# Side-chain replacements in a minibinder against heme oxygenase

The target was heme oxygenase from Verrucomicrobiaceae.

Target sequence: MNNLLQELRSTTSALHRELDGLVPDPVSGPSAYGDYLSRFHDGLTASWPMLDWEKLDGMSLPEAAQRKQRYHSLGMDLDRLGIPHDALPDHTGAAAATSTGCLYVLEGSIHGGQVLLAGLAGRSDLPDDSLSFLRGFGDDNRRMWSSFTAWLTSPDTTPEFITAAREAARRTFAHFIHSFGQH

Starting minibinder: SKEELEKRLKELKEKFEKKDDEFLKRVPEYFKNGGNGNLTIRDFIRMHAEMSNKFEDEKYDILQQLEEVEQ

In silico complex, binder last:
């Protein structure tokens, strides 16, 4: 097994703490939740050009189509809340390491999403169909994360691949830090 | 042995699944009662991430040992 998971975690842990300090409390109400989703979508949009989904699928990423679809559900949630947003850009051609490092950051959001969903549970002032991104894969969330981390650590890799993936993960966090830092 | 490591991995996964389910049930109960004012949703997110990271580290250690046994 390679050590890419540990490398990605170590290079992003401080950025993760910085981002956490900028995230508003989305469980405080529908307006805060909508703002959270809108800012997340901006970070996602900025990061999306780093993802070559055909290349990830060609690397045998488990459930690549379902993972891609989860990110599109964020725009659908915003539509349900009546919040305008850009379309995710249509991009190909990013390097495999760049896509892998970016995807690590995005897939890791499933953990925060599960906690936020639990914190929003039972609110009558939010449509159930506006929570799809946080719900993720539903009962499959643990399986989807476990298969992702297994995929991430399975292939032989090079120091060059690890370096590029680390840089892409840091750039991905920088996009989210920028988005959540806007006022 | 391979069989012992595979059993440890299975037990680790089952233990984490139980802890994760219990954790996620705790969150709505905490906020439903207005909370006690000491914990925020960010605190729960951080706590959940720490639990998940510990599981991933323990899982990685077992998988490394399995790889060594299998050559």
């Amino acid at each position: 097994m390679n050590n890419l998971l540990q490398e990605l975690r170590s290079t992003t842990s401080a950025l993760h703490r910085e981002l956490d300090g900028l995230v508003p409390d989305p469980v405080s109400g529908p307006s805060a939740y909508g703002d959270y989703l809108s800012r997340f979508h901006d970070g996602l949009t900025a990061s999306w050009p780093m993802l070559d989904w055909e290349k990830l699928d060609g690397m045998s990423l488990p459930e690549a189509a379902q993972r891609k679809q989860r990110y599109h559900s964020l725009g659908m949630d915003l539509d349900r809340l009546g919040i305008p947003h850009d379309a995710l850009p249509d991009h190909t051609g990013a390097a495999a390491a760049t896509s892998t490092g970016c995807l690590y950051v995005l897939e890791g959001s499933i953990h925060g999403g599960q906690v936020l969903l639990a914190g929003l549970a039972g609110r009558s002032d939010l449509p159930d169909d506006s929570l799809s991104f946080l719900r993720g894969f539903g009962d499959d969330n643990r399986r989807m994360w476990s298969s992702f981390t297994a995929w991430l650590t399975s292939p032989d890799t090079t120091p060059e691949f690890i370096t590029a993936a680390r840089e892409a993960a840091r750039r991905t966090f920088a996009h989210f830090i920028h988005s959540f830092g806007q006022h | 042995s391979k069989e012992e490591l595979e059993k440890r991995l299975k037990e680790l996964k089952e233990k984490f699944e139980k802890k994760d389910d219990e954790f996620l049930k705790r969150v709505p109960e905490y906020f439903k009662n207005g909370g006690n004012g000491n914990l925020t949703i960010r605190d729960f997110i951080r706590m959940h991430a720490e639990m998940s990271n510990k599981f991933e580290d323990e899982k990685y250690d077992i998988l490394q040992q399995l790889e060594e046994v299998e050559q």

All structures and binding outcomes here are computed predictions, with no affinity measurements behind them.

## Lys13Ile

When Lys13Ile was introduced into the starting design, predicted binding was essentially unchanged. Neither side chain made steady contact with the target from this spot on the binder's first helix, which probably explains why losing the charge mattered little. The starting design remained the current lead.

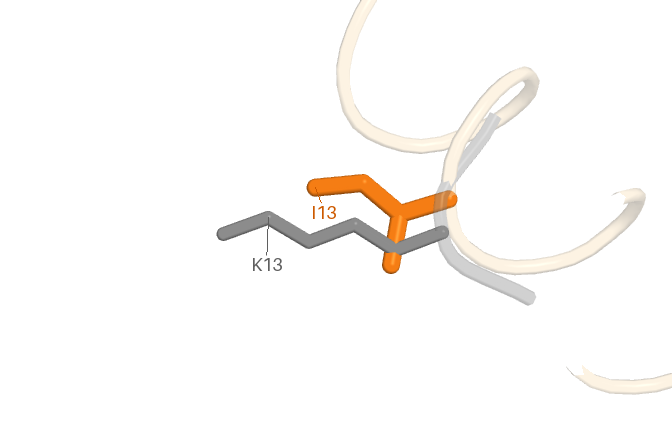
Lys13Ile, with the old side chain gray and the new one orange; target residues, blue in these close-ups, are too distant to appear. These views use one predicted model apiece and draw its polar contacts as dashes; the discussion ignores those that don't recur across predictions.

## Leu24His

The Leu24His replacement was neutral with respect to predicted affinity and was not kept. Leucine, on the first helix, lay against the target's Gln114 and Val115, whereas the more polar histidine reached only Gln114. Small gains elsewhere may have offset the lost hydrophobic contact.

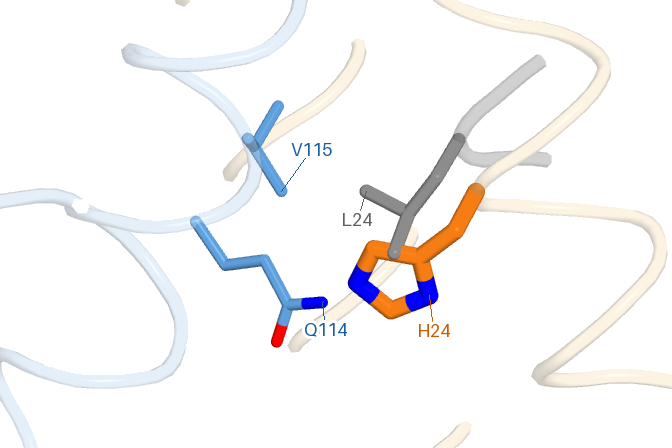
Leu24His beside target Gln114 and Val115.

## Asp21Glu

In the model, Asp21Glu appeared to compromise binding, so the aspartate stayed. Both acids formed a salt bridge from the first helix to the target's Arg142, so the contacts did not explain the decline. Glutamate's longer, more flexible side chain may have been costlier to hold in place.

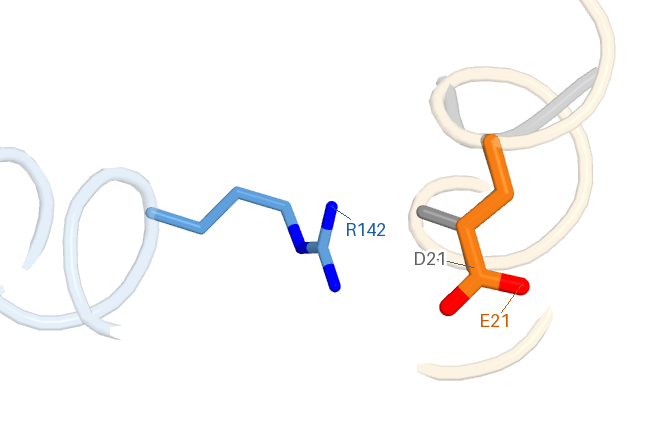
Asp21Glu beside target Arg142.

## Asp20Asn

With Asp20Asn in place, the binder was expected to bind less well, and the mutant was dropped. The binder's Asp20 also formed a salt bridge with target Arg142, but the similarly sized, uncharged asparagine only grazed Arg142 and Gln114. Binder Glu56 also lost touch with target Thr149. The missing negative charge was the likeliest cause.

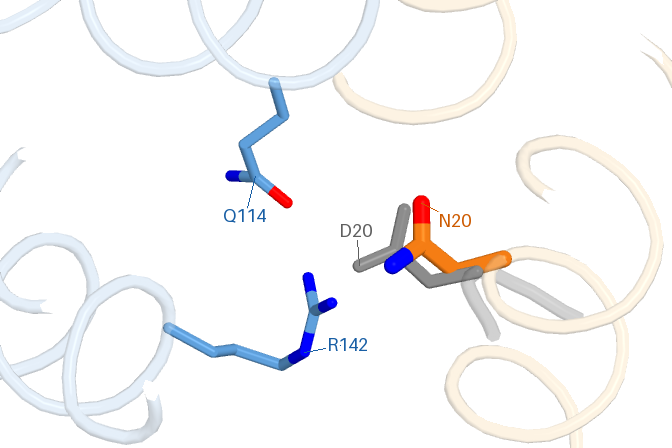
Asp20Asn beside target Gln114 and Arg142.

## Glu17Trp

Glu17Trp was probably a neutral change, judging by the prediction, and was not adopted. Like glutamate, tryptophan rested against target Arg142, and its backbone added a hydrogen bond to that residue. However, binder Phe16 lost contact with Arg142, and Glu56 with target Thr149, perhaps cancelling any gain.

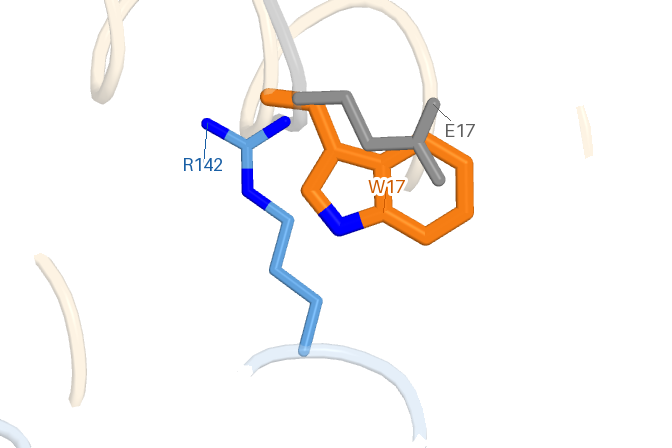
Glu17Trp beside target Arg142.

## Asn53Asp

Introducing Asn53Asp into the current lead left modelled binding about the same, so asparagine was retained. On the binder's second helix, a hydrogen bond to target Arg9 became a salt bridge. Binder Asp57 already paired with that arginine, so another acid may have had little to add.

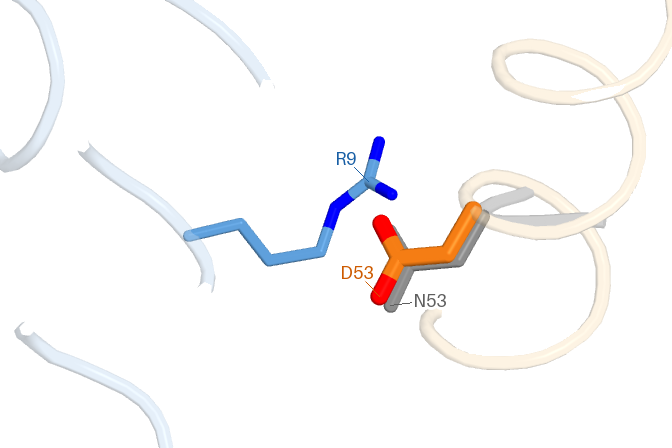
Asn53Asp beside target Arg9.

## Phe31Trp

The Phe31Trp replacement reduced predicted affinity and was discarded. Neither ring made steady contact with the target from this first-helix position, so the contacts offered no explanation. The larger indole may simply have been harder to accommodate.

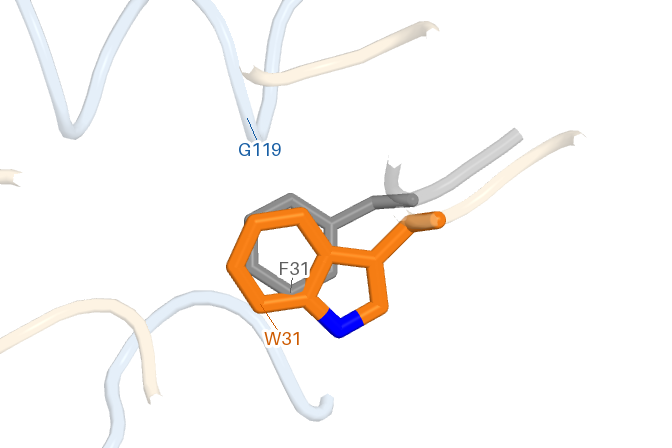
Phe31Trp near target Gly119.

## Ser52Val

Ser52Val appeared to boost binding in the model, and this mutant became the current lead. Serine, on the second helix, had only brushed the target's His111, while valine packed against it. Binder Asp20 also settled against target Arg142, although Ile45 lost contact with target Gly112, and Glu56 with target Thr149. The gain plausibly came from valine's branched, nonpolar side chain covering the histidine better than a small hydroxyl group could.

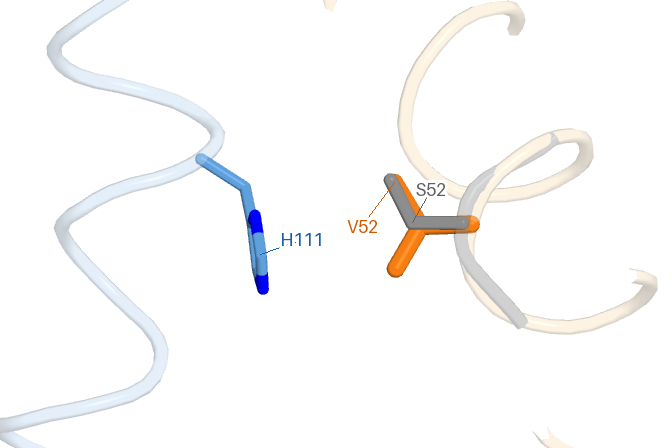
Ser52Val beside target His111.

## Glu56Asp

With Glu56Asp added to the Val52 design, the binder was expected to bind about as well as before. The shorter acid kept the hydrogen bond from the second helix to target Trp145, suggesting that either length could serve. Binder Lys59 gained a hydrogen bond to target Ser146, while binder Asp20 lost its packing against target Arg142. Glutamate stayed.

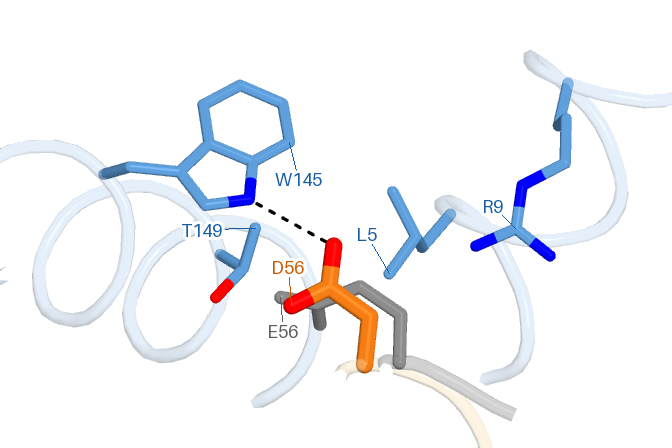
Glu56Asp among target Leu5, Arg9, Trp145 and Thr149.

## Ile45Val

By prediction, Ile45Val was probably neutral, and it was not kept. Isoleucine, on the second helix, touched the target's hydrophobic Val115 and Leu116. Valine, one carbon smaller, held only Val115, which suggested that this position did not have to reach Leu116.

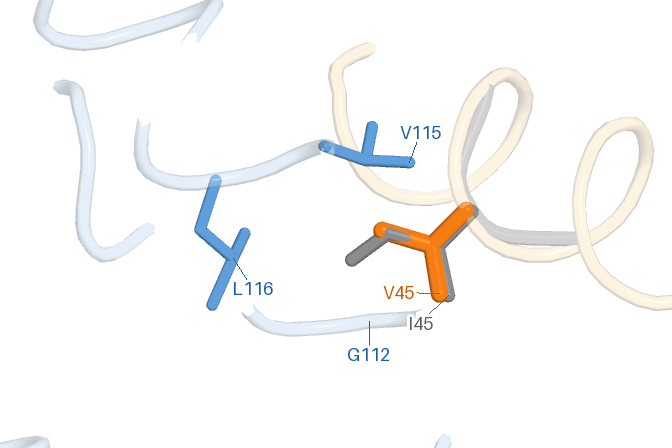
Ile45Val beside target Gly112, Val115 and Leu116.

## Tyr60Phe

When Tyr60Phe entered the current lead, computed binding hardly changed, so tyrosine remained. Removing the hydroxyl from this second-helix residue cost a hydrogen bond to the backbone of target Asn2. The ring still lay against target Met1 and Gln6 and now also against Asn2 and Thr153, so packing may have compensated.

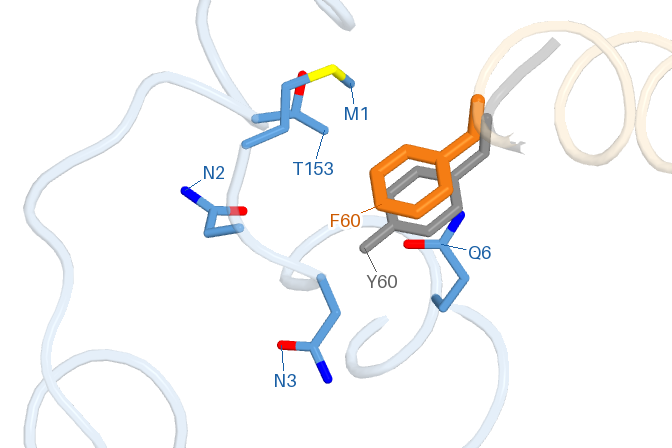
Tyr60Phe among target Met1, Asn2, Asn3, Gln6 and Thr153.

## Ile45Leu

The Ile45Leu replacement had little effect on predicted affinity and was set aside. Leucine preserved the contacts with target Val115 and Leu116 and added Gly112. Nearby, binder Ile41 shifted from Val115 to Leu116, while binder Tyr60 lost its hydrogen bond to target Asn2. The hydrophobic patch seemed to accept either branching pattern.

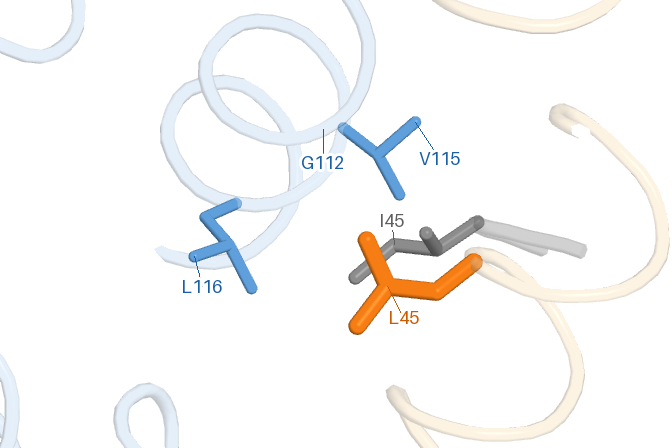
Ile45Leu beside target Gly112, Val115 and Leu116.

## Ile45Trp

In the model, Ile45Trp appeared neutral, and isoleucine again stayed. Tryptophan kept the contacts with Val115 and Leu116, spread onto the target's Asp20, Val23 and Gly112, and hydrogen-bonded to the Gly112 backbone. Every side chain tried here touched Val115, so covering that residue may have been enough; the extra contacts brought no evident reward.

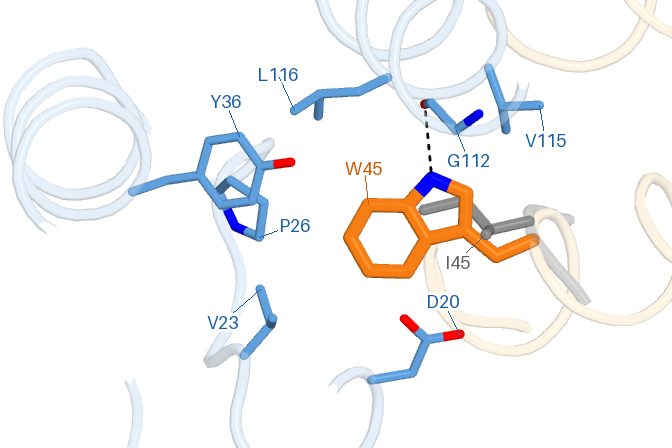
Ile45Trp among target Asp20, Val23, Pro26, Tyr36, Gly112, Val115 and Leu116.

## Asp20Arg

With Asp20Arg in place, the binder was expected to bind more weakly, and the mutant was dropped. Arginine still packed against target Arg142, but the salt bridge gave way to like charges close together. Binder Tyr60 also lost its hydrogen bond to target Asn2. Together with the asparagine result, this pointed to a need for negative charge at binder position 20.

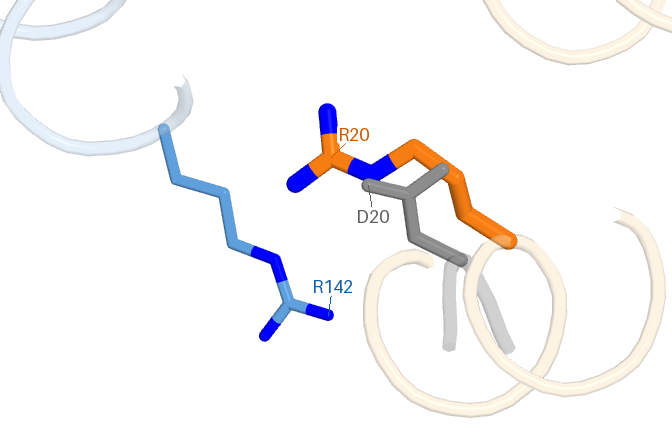
Asp20Arg beside target Arg142.

## Pro28Ala

Pro28Ala probably made a better binder, according to the prediction, and it joined Val52 in the current lead. Both residues touched target Ala118, so the difference seemed to lie with their neighbors: binder Leu24 gained contact with Ala118, binder Val27 with target Val115, and binder Phe31 with target Val27. Proline lacks the amide hydrogen that helices use for backbone bonding, so alanine may have let the first helix settle more snugly against the target.

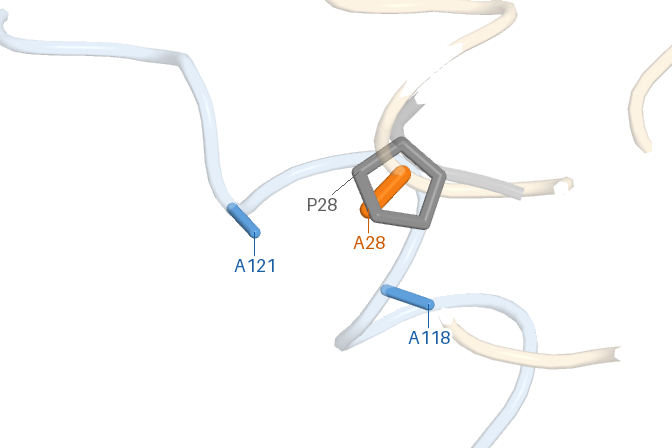
Pro28Ala beside target Ala118 and Ala121.

## Glu56Asp with Ala28 present

When Glu56Asp was introduced into the updated lead, predicted binding was again essentially unchanged, and glutamate was retained. The hydrogen bond to target Trp145 survived, and binder Lys59 again reached target Ser146. Binder Phe16 took up packing against target Arg142 as binder Asp20 gave it up. Acid length still seemed unimportant here.

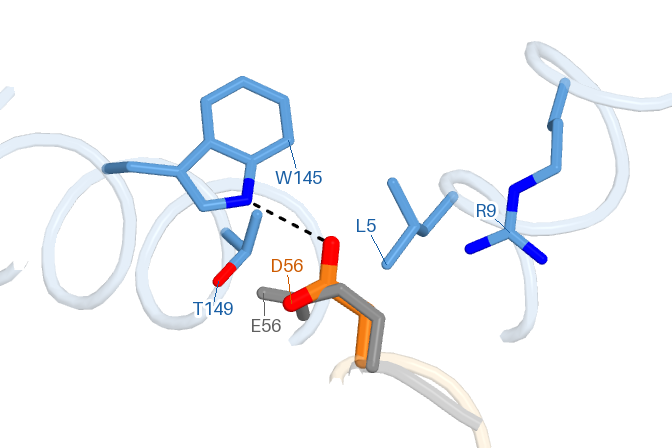
Glu56Asp among target Leu5, Arg9, Trp145 and Thr149.

## Arg42Asn

The Arg42Asn replacement was neutral for predicted affinity and was not adopted. From the second helix, arginine hydrogen-bonded to the backbone of the target's Asp20, Gly21 and Val23. Asparagine lost Gly21 but kept the others, suggesting that hydrogen bonding mattered more here than positive charge.

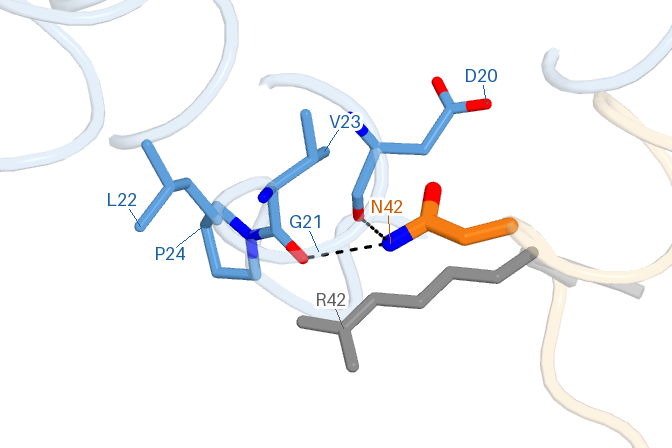
Arg42Asn beside target Asp20, Gly21, Leu22, Val23 and Pro24.

## The resulting design

The best design overall carried Ser52Val and Pro28Ala. Its predicted binding was far better than that of the starting design, and its interface was modelled with confidence.

Final sequence: SKEELEKRLKELKEKFEKKDDEFLKRVAEYFKNGGNGNLTIRDFIRMHAEMVNKFEDEKYDILQQLEEVEQ

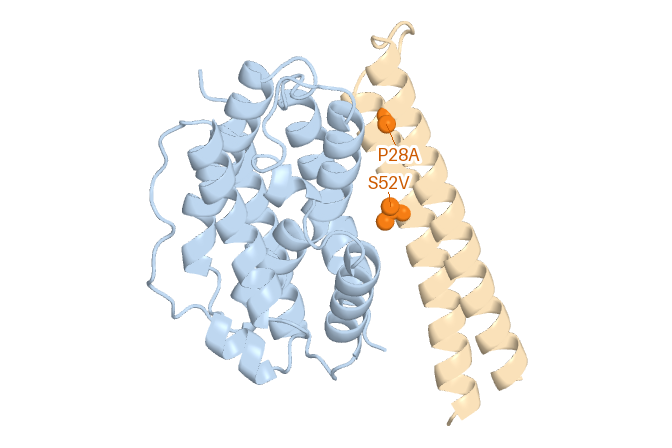
The final complex, with the target pale blue, the binder pale orange and the side chains that differ from the start shown as orange spheres.

## What this target wants from a binder

The predictions favored aspartates at binder positions 20 and 21, facing target Arg142. They also favored a nonpolar side chain such as valine at 52 against target His111, and alanine over proline at 28 beside target Ala118.

Binder Leu24, Val27, Ile41, Ile45 and His48 covered the patch around target Val115. Position 45 accepted hydrophobic side chains from valine to tryptophan, and 24 tolerated histidine. Hydrogen-bonding groups suited 42, facing the target backbone, and 53, facing target Arg9. Either acid served at 56 against target Trp145, and either tyrosine or phenylalanine at 60 near the target's N-terminus. Binder Asp57 paired with target Arg9, and Leu63, Gln64 and Glu67 met target Met1, but these positions were never varied.

The predictions argued against removing or reversing the charge at binder position 20, lengthening the acid at 21, or enlarging Phe31 to tryptophan. Adding bulk or contacts did not by itself improve predicted binding.